The starting design is an antibody Fv modelled against a DUF4183 domain-containing protein from Paenibacillus.

Target sequence: MIQRYFFIPSIDVTLSEEWRLSAGQFTDDSGKTIERFQSVGKKGYYNLFINGVIQAGGLFDVSKDALYIKRTGTTILAGTPIIIESIKIKAYIV

Starting design: VH: EVQLVESGGGLVQPGGSLRLSCAASGFTISNYFIHWVRQAPGKGLEWVASIYTGYNIKYYADSVKGRFTISADTSKNTAYLQMNSLRAEDTAVYYCARPKYRLYYTSLALAYWGQGTLVTVSS VL: DIQMTQSPSSLSASVGDRVTITCRASQSIYSGLAWYQQKPGKAPKLLIYSVSRLESGVPSRFSGSRSGTDFTLTISSLQPEDFATYYCQQIYEYPWTFGQGTKVEIK

Modelled complex:
Amino acid sequence: MIQRYFFIPSIDVTLSEEWRLSAGQFTDDSGKTIERFQSVGKKGYYNLFINGVIQAGGLFDVSKDALYIKRTGTTILAGTPIIIESIKIKAYIV
Amino acid sequence: EVQLVESGGGLVQPGGSLRLSCAASGFTISNYFIHWVRQAPGKGLEWVASIYTGYNIKYYADSVKGRFTISADTSKNTAYLQMNSLRAEDTAVYYCARPKYRLYYTSLALAYWGQGTLVTVSS
Amino acid sequence: DIQMTQSPSSLSASVGDRVTITCRASQSIYSGLAWYQQKPGKAPKLLIYSVSRLESGVPSRFSGSRSGTDFTLTISSLQPEDFATYYCQQIYEYPWTFGQGTKVEIK
């Protein structure tokens, strides 16, 4: 199951330190705010897109409560779309 | 010239509904966040709701979630605030506001404001 | 939610006075602090964004600064047109929140 989450910062953020973004700041495909990110389990994963550019997996972490973007010294400009795609694999017995 | 003009305010009984309009001119509303901010008589400013149609993004203050709906009609260049189940504490002047810049700039602080429309919720 | 605690709630000052208004955020808001001026019967006017950057057309007697989560608006020499109510606002995260306001009155 794939979920997408959208956030647009209203300020510039210089990544001079790790940046924590609460899940509650993100909206889903329906435009509604969420409370937490979908857990992806052991075989699932997350993709992070900043300005439409996929980020290497070592540059961020996702928990149920927050996105963490590692310090890189670069600046994310106000109005830059930040998008998380969560990919969860569920198995069931039919 | 950038302008925002609110309309649709008035007197309504508790439990009633109103739809506020924010008519925009001098810019295309789909390129900007549009915000509603209210001010009760003699009181401070309170953010109410925001919309960015480009990513179908909507935010609401806790005090209005489930009762108010923000929307936009890009063909009319107008944003709306549908207010349902109105309460006395919703009495306020309602402003729509917009940042100076579209996306990819240094700040989305609210540079342009309408003159407001008064909503009075009273028995 | 991020609370913005603004002080004082009101003050009286004379033309030419140096006026200082403070806001404290309940957590880090990075550069997400704006200041607004509002006169009776009018919409708010943006003065300062990103803590210290003056909006276009705002006189240089206005300045903003930050120390941690404490933010300050300073009017270096108060003018007659500066008697108004001032609000801080954080725009770092939703819900966006304003300080309670500071009314600056003529002494």
């Amino acid at each position: 199951m794939i979920q997408r989450y959208f956030f647009i910062p209203s300020i510039d953020v210089t990544l001079s330190e790790e940046w924590r973004l609460s899940a509650g700041q993100f909206t889903d495909d329906s435009g509604k705010t969420i409370e937490r990110f979908q857990s992806v389990g052991k075989k699932g994963y997350y993709n992070l897109f900043i300005n439409g550019v996929i980020q290497a997996g070592g540059l961020f972490d996702v928990s149920k409560d927050a996105l963490y973007i590692k310090r890189t010294g670069t600046t994310i400009l106000a109005g830059t779309p930040i998008i998380i795609e969560s990919i969860k694999i569920k198995a069931y017995i039919v | 010239e950038v302008q925002l003009v609110e309309s649709g305010g008035g007197l309504v009984q508790p439990g009633g509904s109103l739809r506020l309009s924010c008519a925009a001119s001098g810019f295309t509303i789909s390129n900007y966040f549009i915000h509603w901010v209210r001010q009760a008589p003699g009181k401070g400013l309170e953010w109410v709701a925001s919309i960015y149609t480009g990513y179908n993004i909507k935010y609401y203050a806790d005090s209005v979630k489930g009762r108010f709906t923000i929307s936009a009609d890009t063909s009319k260049n107008t944003a709306y605030l549908q207010m349902n189940s109105l309460r006395a504490e919703d009495t306020a002047v309602y402003y729509c506001a917009r940042p100076k810049y579209r996306l990819y700039y240094t700040s989305l602080a609210l540079a342009y404001w309408g003159q407001g429309t008064l909503v009075t919720v009273s028995s | 939610d991020i609370q913005m605690t603004q002080s004082p709630s009101s003050l009286s000052a004379s033309v030419g006075d140096r006026v200082t208004i403070t806001c404290r955020a309940s957590q880090s808001i990075y550069s997400g602090l704006a200041w607004y001026q509002q006169k009776p019967g009018k919409a708010p006017k943006l003065l300062i964004y990103s803590v210290s950057r003056l909006e276009s057309g705002v006189p240089s007697r206005f300045s903003g600064s930050r120390s941690g989560t404490d933010f300050t608006l300073t009017i270096s020499s108060l003018q007659p047109e500066d008697f108004a109510t001032y609000y801080c606002q954080q725009i770092y995260e939703y819900p966006w929140t304003f300080g309670q306001g500071t009314k600056v009155e003529i002494k």

All structures and binding effects are computed and await experimental testing. Numbering is sequential along each chain, and numbered residues without a VH or VL label belong to the target.

The Fv straddles the target loop from Ile8 to Asp12. VH Phe33, Tyr52, Tyr55, Ile57 and Leu103 surround Ile8, while VL Ile91 and Tyr92 cover Ile11. CDR-H2 also hydrogen-bonds to the backbone at Gln25 and Asp29 to Gly31, CDR-H3 does so at Ser10 and Ala78, and VL Tyr30 and Tyr92 rest against Trp19. Each step mutates the template, meaning the best design so far.

## Step 1: CDR-H3

The predicted effect of VH L103R, Y104A, T106R and L108V together is that binding gets much weaker. VH Leu103 packs against Ile8 and Gly79, VH Tyr104 bonds to Asn51 and Ala78, and VH Leu108 holds Ser10. Their replacements keep none of this firmly, and VH Arg106 only grazes Asp12. The loop seems to lose its footing, though no single mutation can be blamed. The template stays.

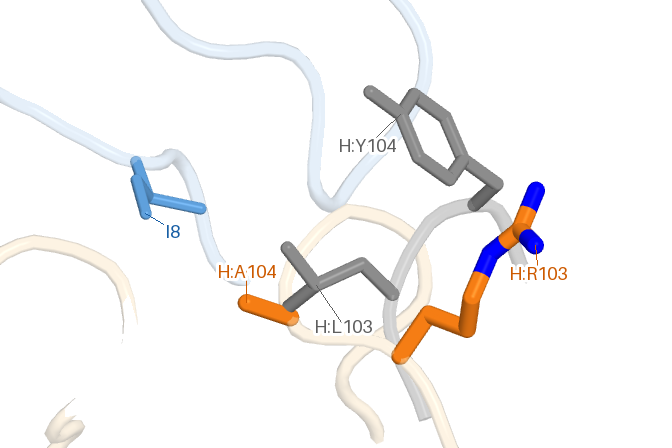
VH Y104A and L103R near Ile8, with the old binder laid onto the new pose, old side chains gray, new ones orange and target residues blue. In every panel, a dashed line is a polar contact in that particular model; a bond that most other predictions lack is treated as absent in the text.

## Step 2: VL 93

VL E93Y yields a binder predicted to grip about as firmly as the template. Glutamate packs only against Gln25, whereas tyrosine also reaches Ser22 and hydrogen-bonds to the Arg20 and Ser22 backbone. The added contacts bring no clear benefit, and the mutation is set aside.

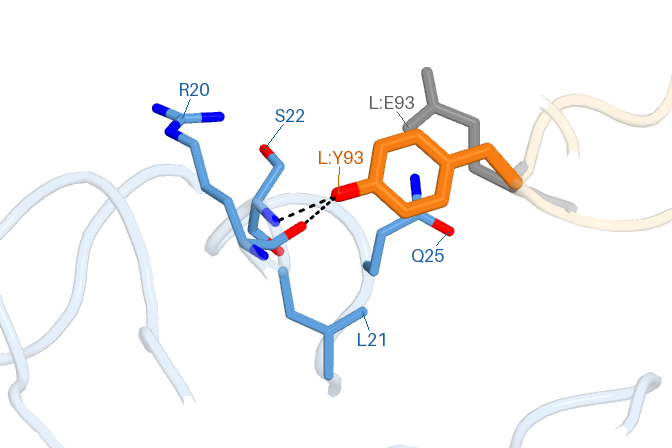
VL E93Y with Arg20, Leu21, Ser22 and Gln25.

## Step 3: VH 103

For VH L103R alone, predicted affinity rises. Arginine keeps leucine's contact with Gly79 but leaves Ile8, and VH Tyr104 leaves Thr80 and Pro81. In exchange, VH Thr106 gains a backbone hydrogen bond with Asp12 and VH Ile57 meets Phe6, so the benefit may come from the loops settling differently. Arginine by itself evidently does not explain step 1. This design becomes the template.

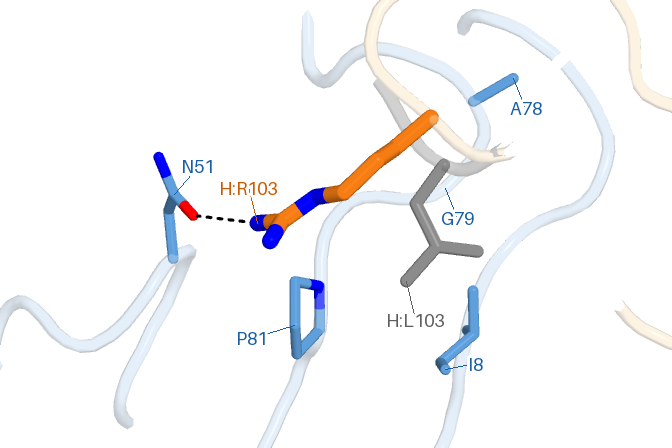
VH L103R with Ile8, Asn51, Ala78, Gly79 and Pro81.

## Step 4: VH 58

With VH K58T, the modelled binder appears to bind about as tightly. Both residues pair with Gly31 through the main chain, which needs no particular side chain. Threonine adds another hydrogen bond there, while VH Ile57 slips off Phe6. The template is unchanged.

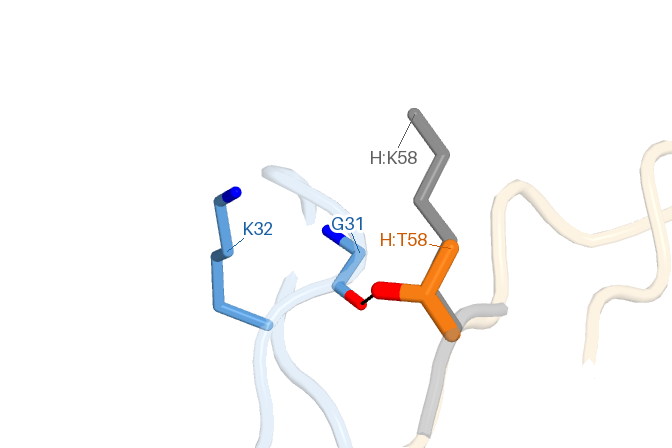
VH K58T with Gly31 and Lys32.

## Step 5: CDR-H2, CDR-L1 and CDR-L3

If VH G54E is applied with VL Y30R, Y92F and E93Y, binding is expected to go up. VL Arg30 gives up tyrosine's packing on Trp19 but stays on Val13, bonds to the Thr14 backbone and forms a salt bridge with Glu17. VL Phe92 still covers Ile11 and Trp19, while the hydrogen bond to Trp19 passes to VL Tyr93, which also engages Arg20, Leu21 and Gln25. VH 54 makes no lasting contact either way, and a few VH contacts lapse.

The new charge pairing is a plausible contributor, but credit belongs to the group. All four mutations enter the template.

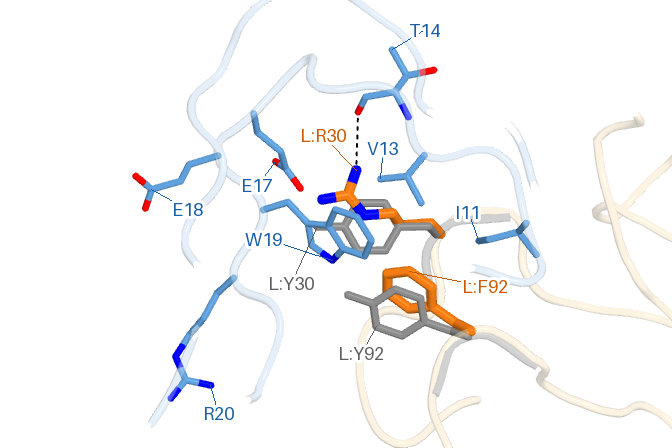
VL Y30R and Y92F with Ile11, Val13, Thr14, Glu17, Trp19 and nearby residues.

## Step 6: VH 59

VH Y59F may render the binder less potent, according to the prediction. The ring still lies against Gln25, Thr27 and Thr33, but without a hydroxyl it cannot bond to the Gln25 backbone. The pairing of VH Lys58 with Gly31 also disappears, suggesting that the hydroxyl helps position this stretch. Tyrosine is retained.

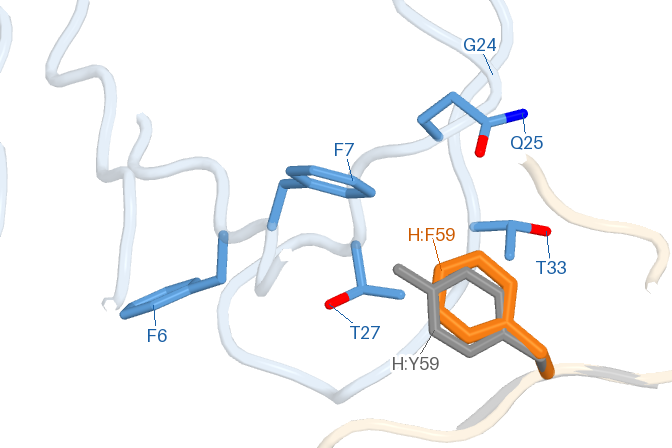
VH Y59F with Gln25, Thr27, Thr33 and nearby residues.

## Step 7: VH 105

The computed effect of VH Y105G is that binding gets stronger. Tyrosine only brushes Ala78 in the template, and glycine makes no lasting contact. The hydrogen bond to Asn51 moves from VH Tyr104 to VH Arg103, so glycine's flexibility may let CDR-H3 seat more favorably. The mutation is carried forward.

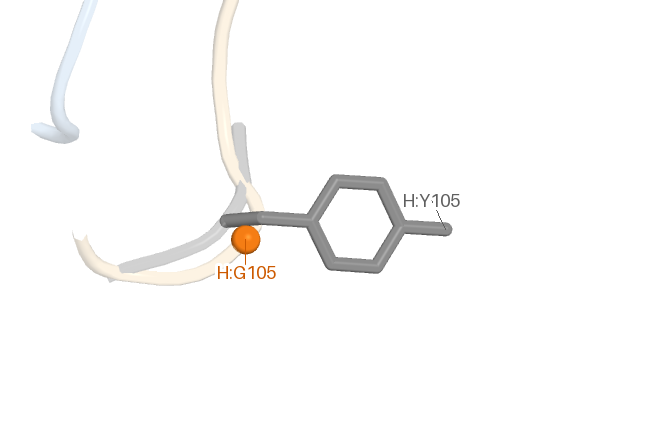
VH Y105G, with no target residue close enough to draw.

## Step 8: VL 91

VL I91T yields a binder predicted to grip far less firmly. Isoleucine packs against Ser10 and Ile11, which the smaller, polar threonine scarcely reaches. No other contact changes, pointing to a need for nonpolar bulk here. The template keeps isoleucine.

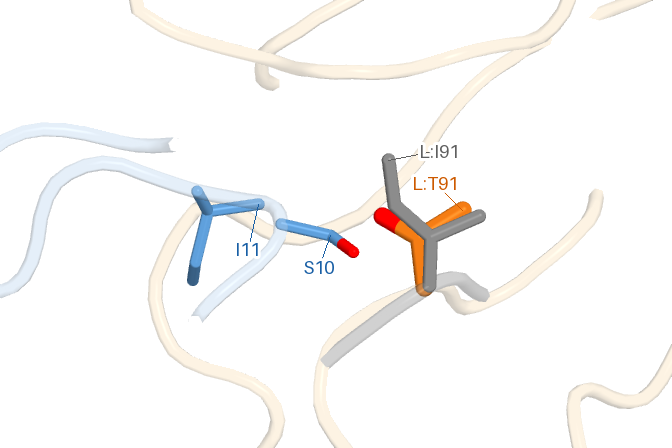
VL I91T with Ser10 and Ile11.

## Step 9: VL 31

For VL S31N, predicted affinity is essentially flat. Serine sits loosely beside Ile11 and Asp12, and asparagine merely skims Ile11. Neither forms a steady bond, and serine stays.

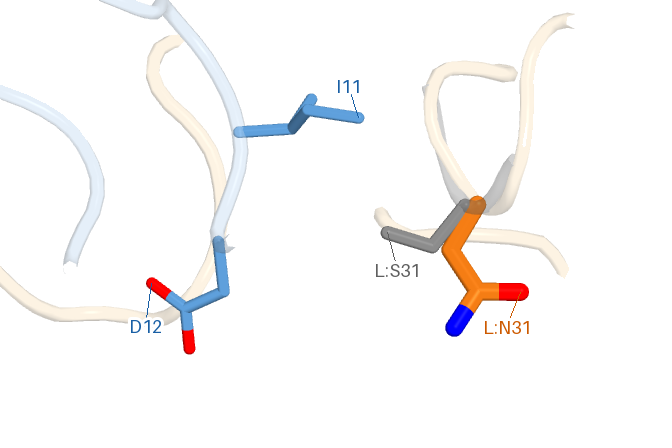
VL S31N with Ile11 and Asp12.

## Step 10: VL 29

With VL I29T, the modelled binder appears to hold on about as tightly. Both β-branched residues are only marginally in contact with Ile11, and VL Ile91 leaving Ser10 carries no evident cost. The mutation is not adopted.

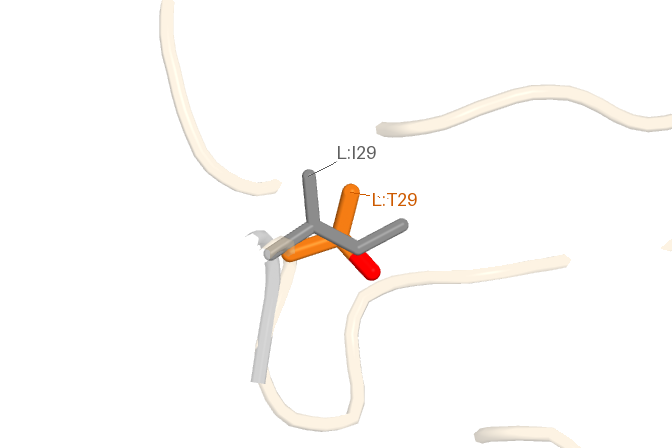
VL I29T, with no target residue close enough to draw.

## Step 11: VH 33

If VH F33L is applied, binding is expected to go down. Phenylalanine packs against Ile8, whereas leucine only grazes Ser10. Packing on Ser10 also passes from VL Ile91 to VL Trp96. The phenyl ring's reach probably matters for enclosing Ile8. The template stands.

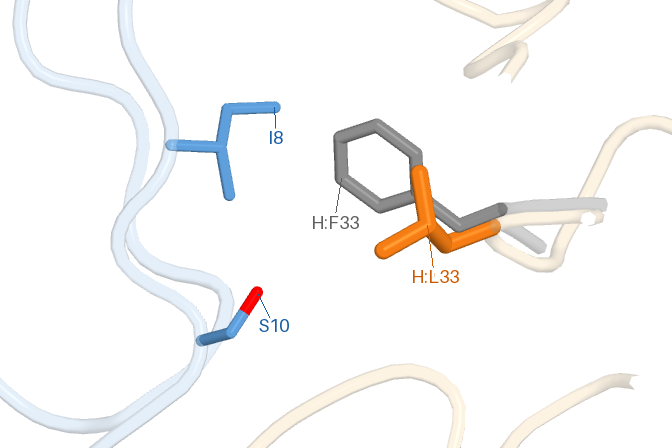
VH F33L with Ile8 and Ser10.

## Step 12: CDR-H2, CDR-H3, CDR-L1 and CDR-L3

VH Y55W and Y104F with VL I29Y and Y93L may render the binder far less potent in the model. VH Trp55 adds Phe6 and Ile83 to tyrosine's contacts with Ile8 and Pro81. However, VH Phe104 loses the backbone bond with Ala78, VL Leu93 loses the bonds to Trp19 and Arg20, and VL Tyr29 has no steady contact. VH Thr106 also releases Asp12. These losses may outweigh the gains, though the cause is not isolated. None of the mutations is kept.

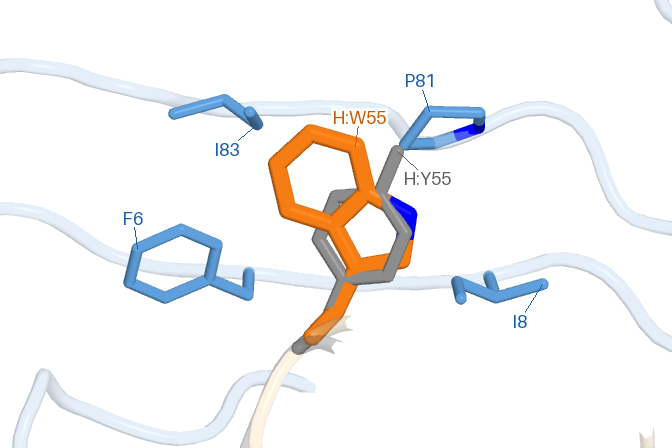
VH Y55W with Phe6, Ile8, Pro81 and Ile83.

## Step 13: VH 57

The predicted effect of VH I57E is that binding gets much weaker. Isoleucine packs against Phe6 and Ile8. Glutamate stays on Phe6 but trades Ile8 for Thr27, and VH Asn56 loses its bond to Asp29. A carboxylate is presumably costly beside this hydrophobic patch, with acidic residues nearby. Isoleucine remains.

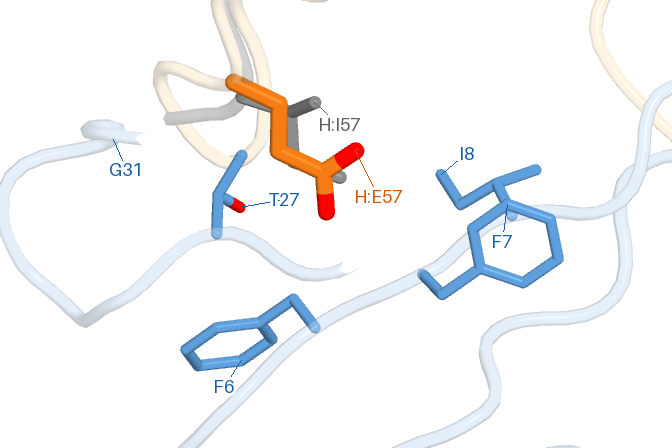
VH I57E with Phe6, Phe7, Ile8, Thr27 and Gly31.

## Step 14: VH 103

VH R103P yields a binder predicted to grip less firmly. Proline still touches Gly79 but cannot supply arginine's hydrogen bond to Asn51. VH Tyr104 leaves Leu77 and VH Thr106 loses Asp12, perhaps because proline constrains the loop. The template keeps arginine.

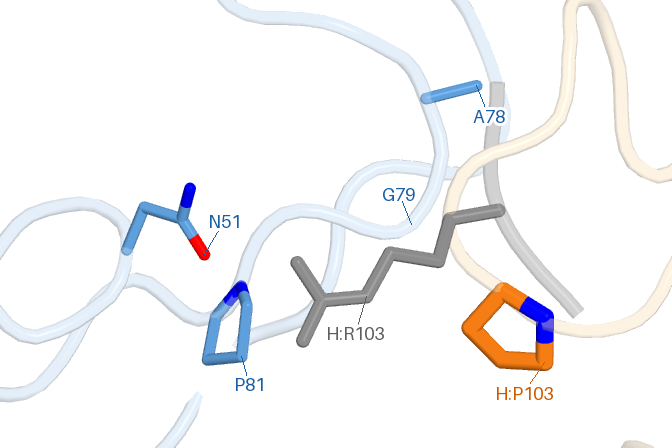
VH R103P with Asn51, Ala78, Gly79 and Pro81.

## Step 15: VL 29

For VL I29W, predicted affinity falls. Tryptophan loses isoleucine's faint contact with Ile11, while VL Phe92 gains Val13. These contacts do not explain the decline. Since threonine is tolerated, the large ring may crowd CDR-L1 itself. The template is unchanged.

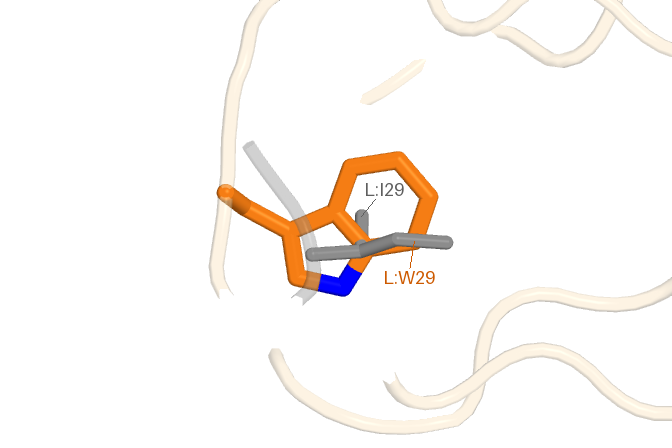
VL I29W, with no target residue close enough to draw.

## Step 16: CDR-H2, CDR-L1 and CDR-L3

With VH Y55H and N56A plus VL S31T and Y93V, the modelled binder appears to bind less tightly. VH His55 preserves the packing on Ile8 and Pro81, and VL Thr31 is as peripheral as serine. VH Ala56 loses the Asp29 hydrogen bond, and VL Val93 keeps only Gln25 of tyrosine's partners. Either loss could contribute, and the group is discarded.

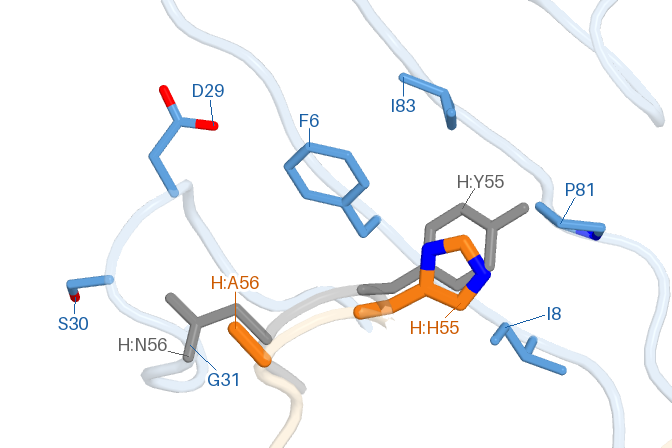
VH Y55H and N56A with Ile8, Asp29, Ser30, Gly31, Pro81 and nearby residues.

## Step 17: VL 31

If VL S31D is applied, binding is expected to stay about level. Aspartate skims Ile11 and drops serine's slight contact with Asp12. As with asparagine, this edge position seems tolerant of small polar residues. The template keeps serine.

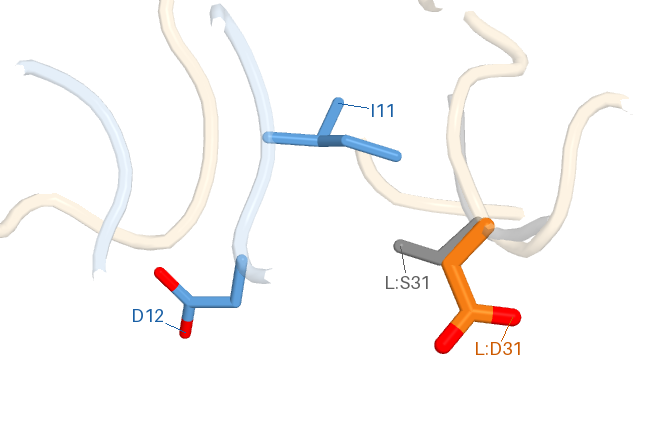
VL S31D with Ile11 and Asp12.

## Best design and target preferences

The best design is the template from step 7, carrying VH G54E, L103R and Y105G and VL Y30R, Y92F and E93Y. It is predicted to bind far better than the start, with a confidently modelled interface.

Best design: VH: EVQLVESGGGLVQPGGSLRLSCAASGFTISNYFIHWVRQAPGKGLEWVASIYTEYNIKYYADSVKGRFTISADTSKNTAYLQMNSLRAEDTAVYYCARPKYRRYGTSLALAYWGQGTLVTVSS VL: DIQMTQSPSSLSASVGDRVTITCRASQSIRSGLAWYQQKPGKAPKLLIYSVSRLESGVPSRFSGSRSGTDFTLTISSLQPEDFATYYCQQIFYYPWTFGQGTKVEIK

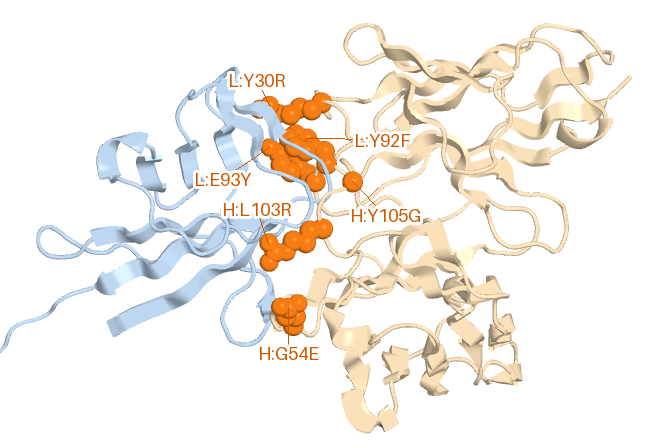
The whole final complex, with the target pale blue, the binder pale orange and side chains that differ from the start as orange spheres.

The predictions favor nonpolar cover for Ile8 and Ile11: an aromatic ring at VH 33 and isoleucines at VH 57 and VL 91, supported by VH Tyr52, VH Tyr55 and VL Phe92. Around this core they favor hydrogen bonding, with VH Tyr59 reaching the Gln25 backbone and VH Arg103 reaching Asn51. CDR-H3 does best with glycine at VH 105 and its backbone bonds to Ser10, Asp12 and Ala78 intact. VL Arg30 facing Glu17 and VL Tyr93 beside Trp19 are favored only as part of a group.

VH 58 and VL 31 tolerate the polar substitutions tried. The predictions argue against shrinking the core side chains or making them polar, removing the VH Tyr59 hydroxyl, placing proline at VH 103 and putting a bulky ring at VL 29.